Q: The target is an Actinomycetaceae FeoA domain-containing protein, with this sequence: MTATEMPLARARAGSLVELTNLHMPTTLRMQELGLRAGAHAAVAARGAFGGVVLNVAGSRLAVDRHSAQLITVRTLGDAA

The starting minibinder is: PETELEKMLKKLFKKMGISEYDYTIEVEGEYNTRVIVIDPEKGKELDVDLIVKGDDDSMVKDMKELVEAFLNSN

A model of the two together, with the target as the first chain:
Amino acid sequence: MTATEMPLARARAGSLVELTNLHMPTTLRMQELGLRAGAHAAVAARGAFGGVVLNVAGSRLAVDRHSAQLITVRTLGDAA
Amino acid sequence: PETELEKMLKKLFKKMGISEYDYTIEVEGEYNTRVIVIDPEKGKELDVDLIVKGDDDSMVKDMKELVEAFLNSN
Repeated sequence: MTATEMPLARARAGSLVELTNLHMPTTLRMQELGLRAGAHAAVAARGAFGGVVLNVAGSRLAVDRHSAQLITVRTLGDAA
Repeated sequence: PETELEKMLKKLFKKMGISEYDYTIEVEGEYNTRVIVIDPEKGKELDVDLIVKGDDDSMVKDMKELVEAFLNSN
């Protein structure tokens, strides 16, 4: 497995990722923000307490530690 | 009715000395809460959607750091 999926919780800050699966029901707002499988996101920061800050289609999202384990991603490369 | 996350964020912002007129907390769905914090002196705002399912405490701690960095930026 070379282009492995990983939990969002393990994605590096400064990377560009594709969301491959969301193991949680999505809300209408999440869909409006573009947070869905197949979406591209920049990992803007990693929180010291396990959260992740994403930029998705111009919107900033902070994902808690638990949710970051439920979202899988594939790296697309480094944004920075 | 106010969620536990909303209560925790308000308590955090009060401890940080952020006026209630300088933030907005809007529940946008089951685990999506939008938070806006304004810095009126610098004329900027932090607008972030929180995705929280099962770990309110860690999110509040991470929000403290995010808001601190925002308020301390130029």

A: All structures and outcomes here are computed predictions, not measurements, and real binding may differ.

Q: Binder G29, in the first strand, only grazes target T27. With G29D, does the binder become less sticky?

A: No, it is predicted to become stickier, and this is now the running best. The aspartate rests against target T27 and hydrogen bonds to it, probably helping because a carboxylate offers the threonine a partner that glycine cannot.

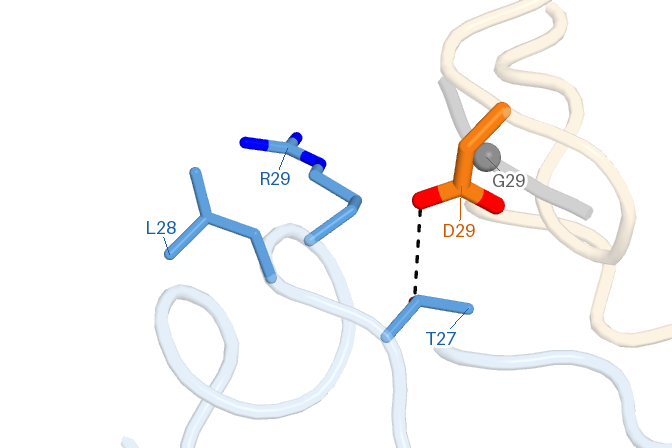
G29D near target T27, L28 and R29, with the old residue gray, the new one orange and the target blue. Throughout, dashed lines are the polar contacts of just the one model drawn; only those that persist from model to model count as bonds in the text.

Q: Binder N32, in the second strand, hydrogen bonds to target T27 and touches target R29. Is N32V a gain or a loss?

A: A large predicted loss, so it is dropped. Valine finds no lasting contact, and binder E28 and D29 let go of target R29 and T27, respectively. A branched, nonpolar side chain seems to unsettle this polar patch.

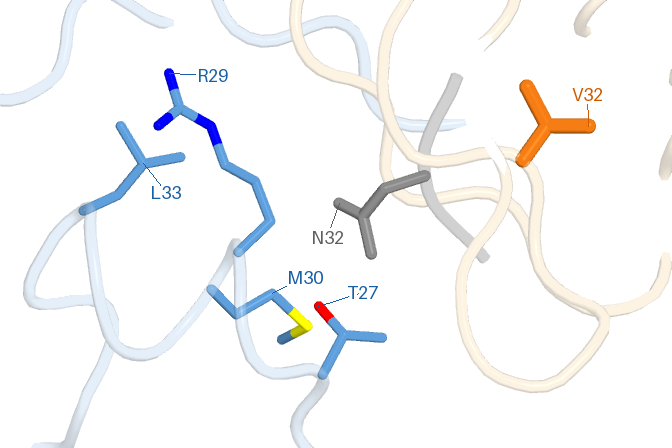
N32V beside target T27, R29, M30 and L33.

Q: Binder loop residue Y31 touches target P25 and T27. Binder D49, in the third strand, forms a salt bridge with target R29, touches L33 and makes backbone hydrogen bonds with R60 and A62. How does Y31K/D49F affect recognition?

A: Predicted recognition suffers badly, and neither substitution stays. The binder cannot be placed reliably, so there are no new contacts to interpret. Removing the salt bridge is a plausible cause, but this trial cannot separate the substitutions.

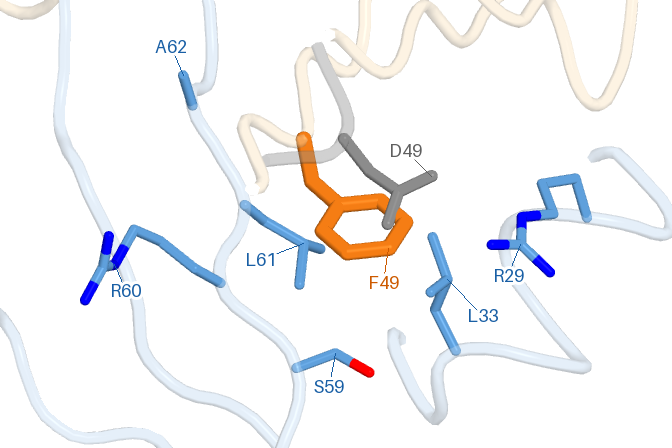
D49F laid onto the earlier pose, with target R29, L33, S59, R60, L61 and A62.

Q: In the binder's first strand, E28 lies against target R29 and D29 hydrogen bonds to target T27. What happens with E28F/D29Q?

A: Modelled binding gets weaker, so the running best stands. Both new side chains touch the same partners, but the hydrogen bond to T27 disappears. That may outweigh the contacts binder Y31 gains with target M24 and M30, though either substitution could be responsible.

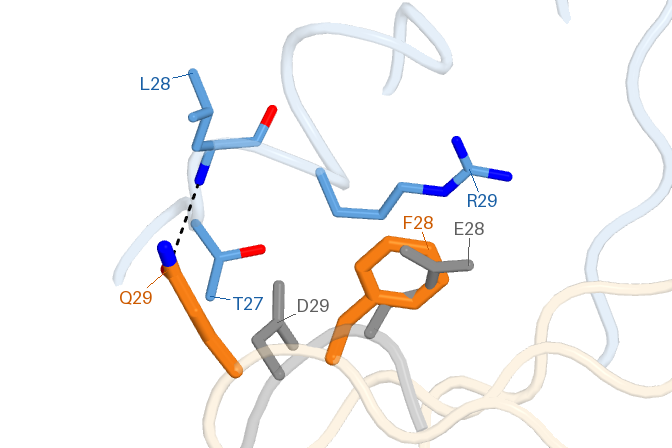
E28F/D29Q with target T27, L28 and R29.

Q: Binder D29 and N32 both hydrogen bond to target T27, and N32 also meets target R29. Does D29R/N32D improve or worsen binding?

A: It greatly worsens predicted binding and is discarded. No trustworthy arrangement emerges, so contacts cannot explain it. An arginine placed near target R29 might be repelled.

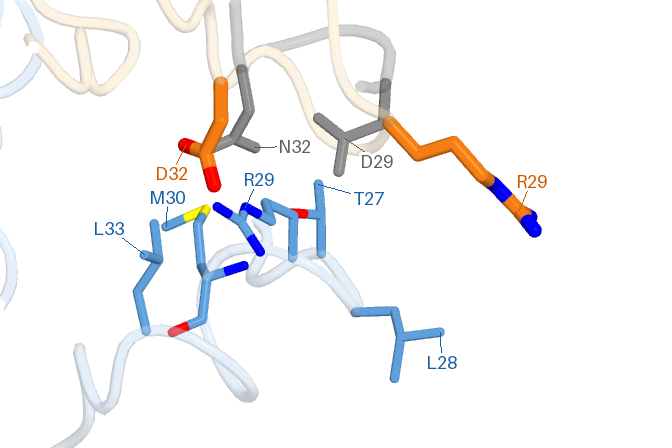
D29R/N32D laid onto the earlier pose, with target T27, L28, R29, M30 and L33.

Q: With D49F alone, replacing the binder's salt bridge to target R29, does the binder become less sticky?

A: Yes, far less sticky in the prediction, so D49 stays. Phenylalanine merely brushes target L61 and A62, losing both the salt bridge and the backbone pairing. Binder E28 bridges to target R29 instead, apparently without compensating. D49F is therefore harmful even without Y31K.

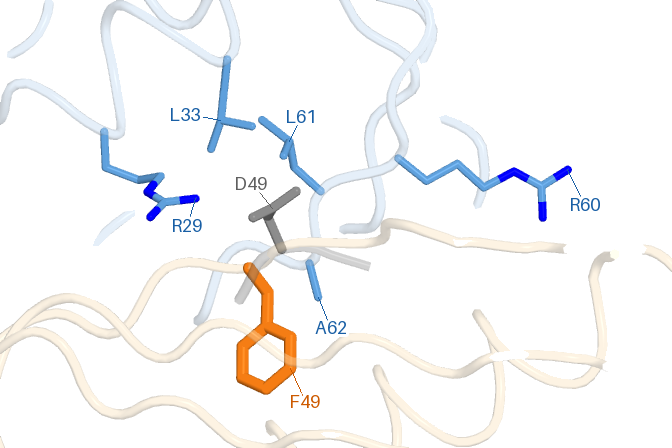
D49F among target R29, L33, R60, L61 and A62.

Q: Binder L46, in the third strand, leans on target R60. Is L46F a gain or a loss?

A: Seemingly a wash in the prediction, so leucine remains. Phenylalanine also leans on R60, and binder Y31 gains contact with target M30. The larger ring appears to add little.

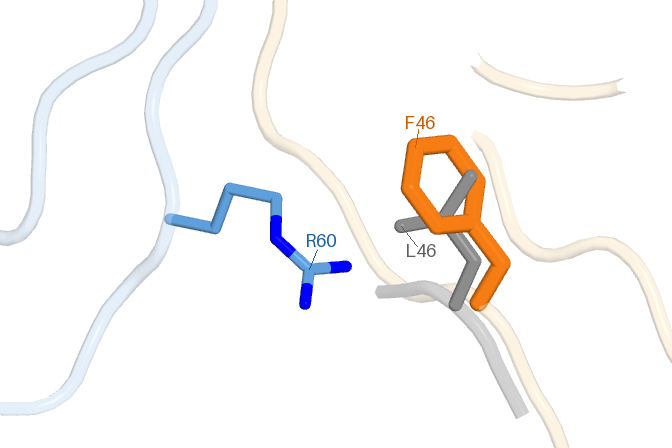
L46F next to target R60.

Q: Binder K61, in the second helix, rests against target F49. What does K61L do to recognition?

A: Predicted recognition is essentially the same, and lysine is kept. Leucine preserves the contact, while binder E65 loses its own with F49. Lysine's hydrocarbon stem probably already supplies what the ring needs.

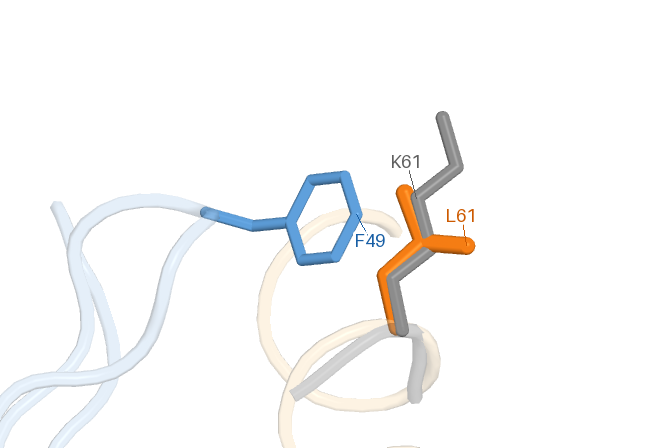
K61L next to target F49.

Q: What happens with D29F/N32Q, which replaces the binder residues hydrogen bonded to target T27?

A: Computed binding gets much weaker, so the pair is set aside. Phenylalanine lies against target T27 and R29, but glutamine only skims the surface. Neither keeps its hydrogen bond, and binder D49 loses its salt bridge. The added bulk may disrupt the polar network around target R29.

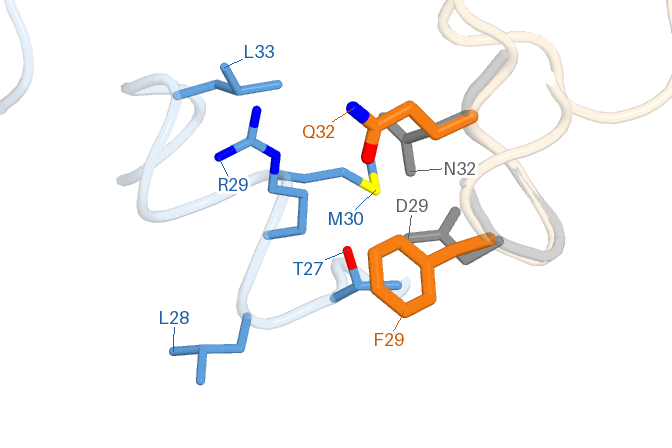
D29F/N32Q with target T27, L28, R29, M30 and L33.

Q: Binder L50, in the third strand, hardly reaches target A62. Does L50Q improve or worsen binding?

A: It sharply worsens predicted binding, and leucine stays. Glutamine actually gains contact with target L33 and backbone hydrogen bonds to R60 and A62, while binder Y31 and V48 lose target T27 and L61, respectively. These contacts do not readily explain so large a drop. Leucine may support the binder's own fold.

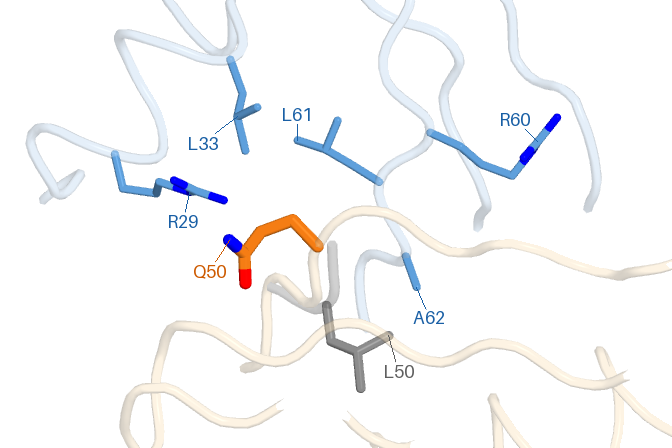
L50Q with target R29, L33, R60, L61 and A62.

Q: Binder loop residue K53 touches target M24, P25 and H66, and its backbone hydrogen bonds to D64. Binder S58, in the second helix, touches target R65. Does K53A/S58G make the binder less sticky?

A: No, it is predicted to be stickier and becomes the running best. Alanine keeps only the backbone bond, glycine just grazes target F49, and binder I51 gains contact with target M30. Smaller residues may let the binder settle more comfortably, though neither substitution can be credited alone.

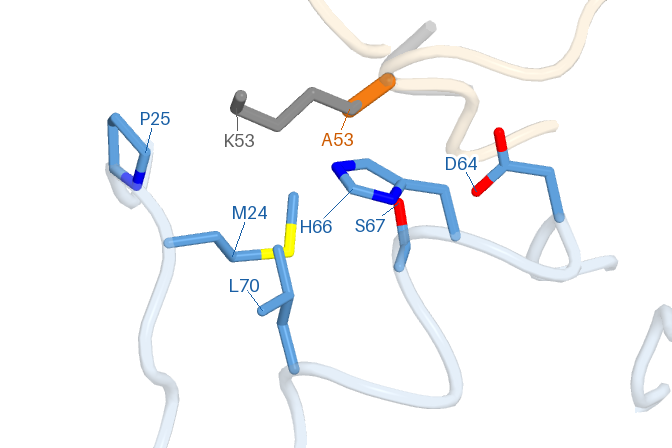
K53A with target M24, P25, D64, H66, S67 and L70.

Q: In this design, binder D49 still bridges to target R29 and pairs with the target's strand. Is D49F a gain or a loss here?

A: A large predicted loss, and it is not kept. This time phenylalanine retains the backbone bonds and touches target R29, L33 and S59, while binder E28 again takes up a salt bridge. Backbone pairing apparently cannot make up for the missing charge at position 49.

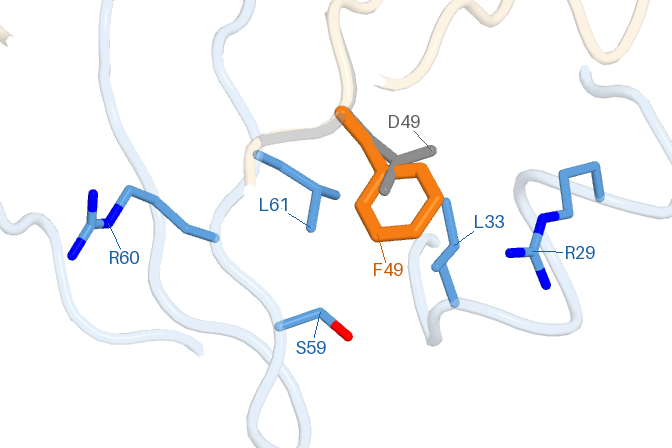
D49F with target R29, L33, S59, R60 and L61.

Q: Binder L46 touches target R60. Binder loop residue D55 forms a salt bridge with target R65 and a backbone hydrogen bond to D64. How does L46Y/D55N affect recognition?

A: Modelled recognition suffers greatly, leaving the running best unchanged. Tyrosine scarcely reaches R60, asparagine has no stable partner, and binder M59 loses target A62 and V63. Since L46F is tolerated, neutralising D55 is the likelier cause, but it is not isolated.

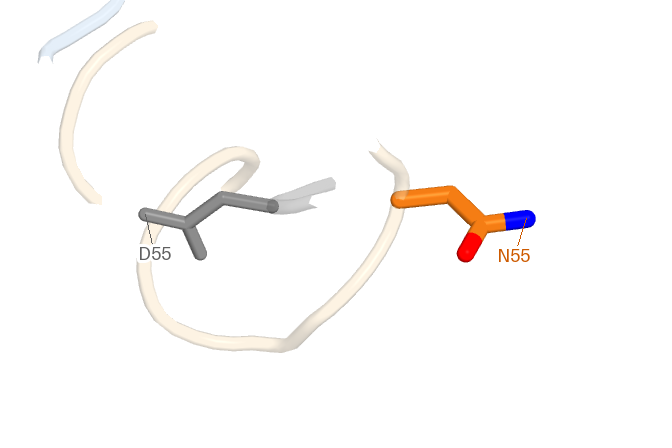
D55N, with the old binder laid onto the new pose and no target residue near enough to draw.

Q: Binder Y31 lies against target P25, T27 and M30, and binder N32 against target R29. What happens with Y31L/N32S?

A: Predicted binding improves, making this the running best. Both residues keep their partners, and binder D29 gains a hydrogen bond to the backbone of target R29. Leucine suits the nonpolar proline and methionine, while serine stays small and polar. Together they may allow a closer fit.

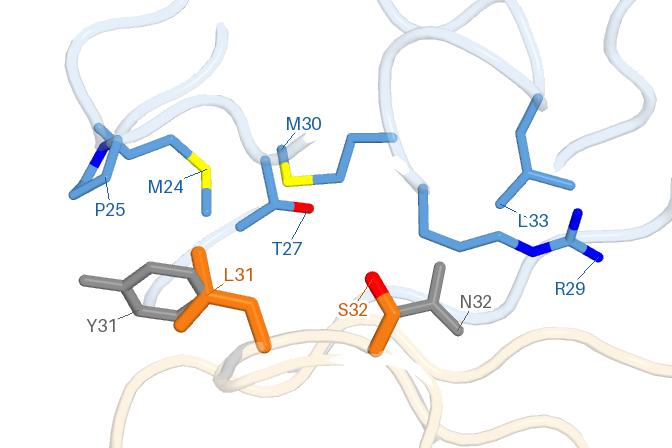
Y31L/N32S with target M24, P25, T27, R29, M30 and L33.

Q: Binder D49 remains paired with target R29 and in contact with L33. Does D49M improve or worsen binding?

A: It is expected to worsen it greatly, so aspartate stays. Methionine keeps the L33 contact and backbone bonds but cannot form the salt bridge, and binder D29 and S32 lose their links to target R29. A flexible nonpolar chain fares poorly just as a ring does, which points to charge.

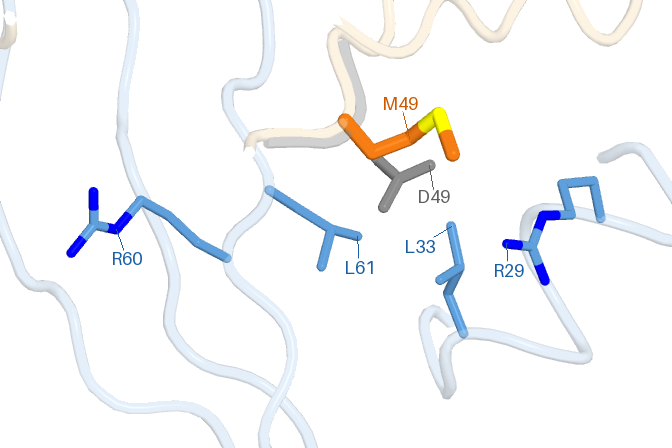
D49M with target R29, L33, R60 and L61.

Q: Binder V48, in the third strand, touches target R60, L61 and A62, while binder D55 holds target D64 and R65. With V48W/D55P, is the binder less sticky?

A: Yes, much less sticky by prediction, and both are dropped. Tryptophan reaches only R60, proline makes no lasting contact, and binder M59 again loses target A62 and V63. An oversized ring, the missing salt bridge or a stiffened loop could each contribute.

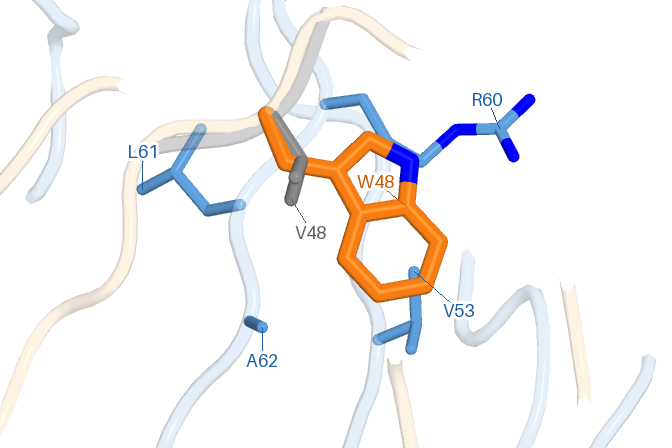
V48W with target V53, R60, L61 and A62.

Q: Binder loop residue E30 touches target T27. Binder I51, in the third strand, touches target M30 and V63 and makes backbone bonds with A62 and D64. Is E30Y/I51D a gain or a loss?

A: A large predicted loss, so neither is adopted. The binder has no dependable placement from which to read contacts. Putting a charge against nonpolar M30 and V63 is probably costly, though E30Y may contribute.

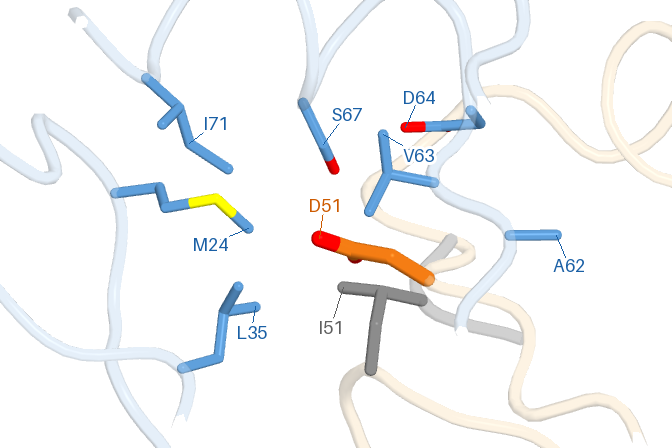
I51D laid onto the earlier pose, with target M24, L35, A62, V63, D64, S67 and I71.

Q: Binder L46 still rests on target R60. How does L46M affect recognition?

A: Computed recognition looks about the same, and leucine is retained. Methionine makes no consistent target contact, suggesting that this position's touch on R60 matters little.

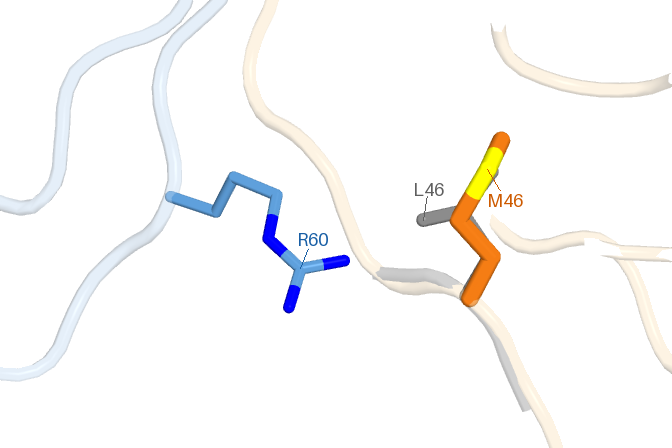
L46M near target R60.

Q: Which design is best overall?

A: The one carrying G29D/Y31L/N32S/K53A/S58G, which is predicted to bind far better than the start, with a confidently modelled interface.

Its sequence is: PETELEKMLKKLFKKMGISEYDYTIEVEDELSTRVIVIDPEKGKELDVDLIVAGDDDGMVKDMKELVEAFLNSN

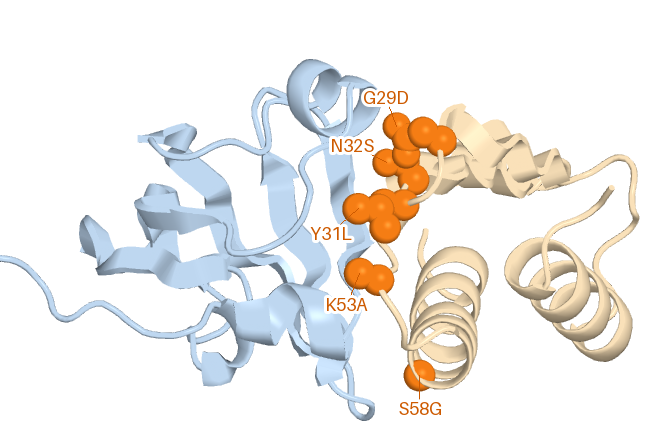
The final complex, with the target pale blue, the binder pale orange and the substituted side chains as orange spheres.

Q: What does this target want from a binder?

A: The predictions favor a binder strand that pairs, through positions 49 and 51, with the backbone of target R60, A62 and D64. They also favor acidic side chains facing two target arginines: D49 for R29, the best-supported requirement, and D55 for R65, supported only by paired substitutions. Moderately sized nonpolar residues appear to suit binder 48, 50 and 51. From the binder's helix, M59 covers target A62 to D64, and D62 hydrogen bonds to the backbone around target F49.

Near target T27, the predictions favor aspartate at binder 29, with leucine at 31 alongside a small polar residue at 32. Small residues at binder 53 and 58 help as a pair, while 46 and 61 tolerate the nonpolar swaps tried. The changes to avoid are nonpolar replacements for binder D49, valine at 32 and glutamine at 50, and probably also bulk at 29 or 48, a charge at 51 and loss of the charge at 55.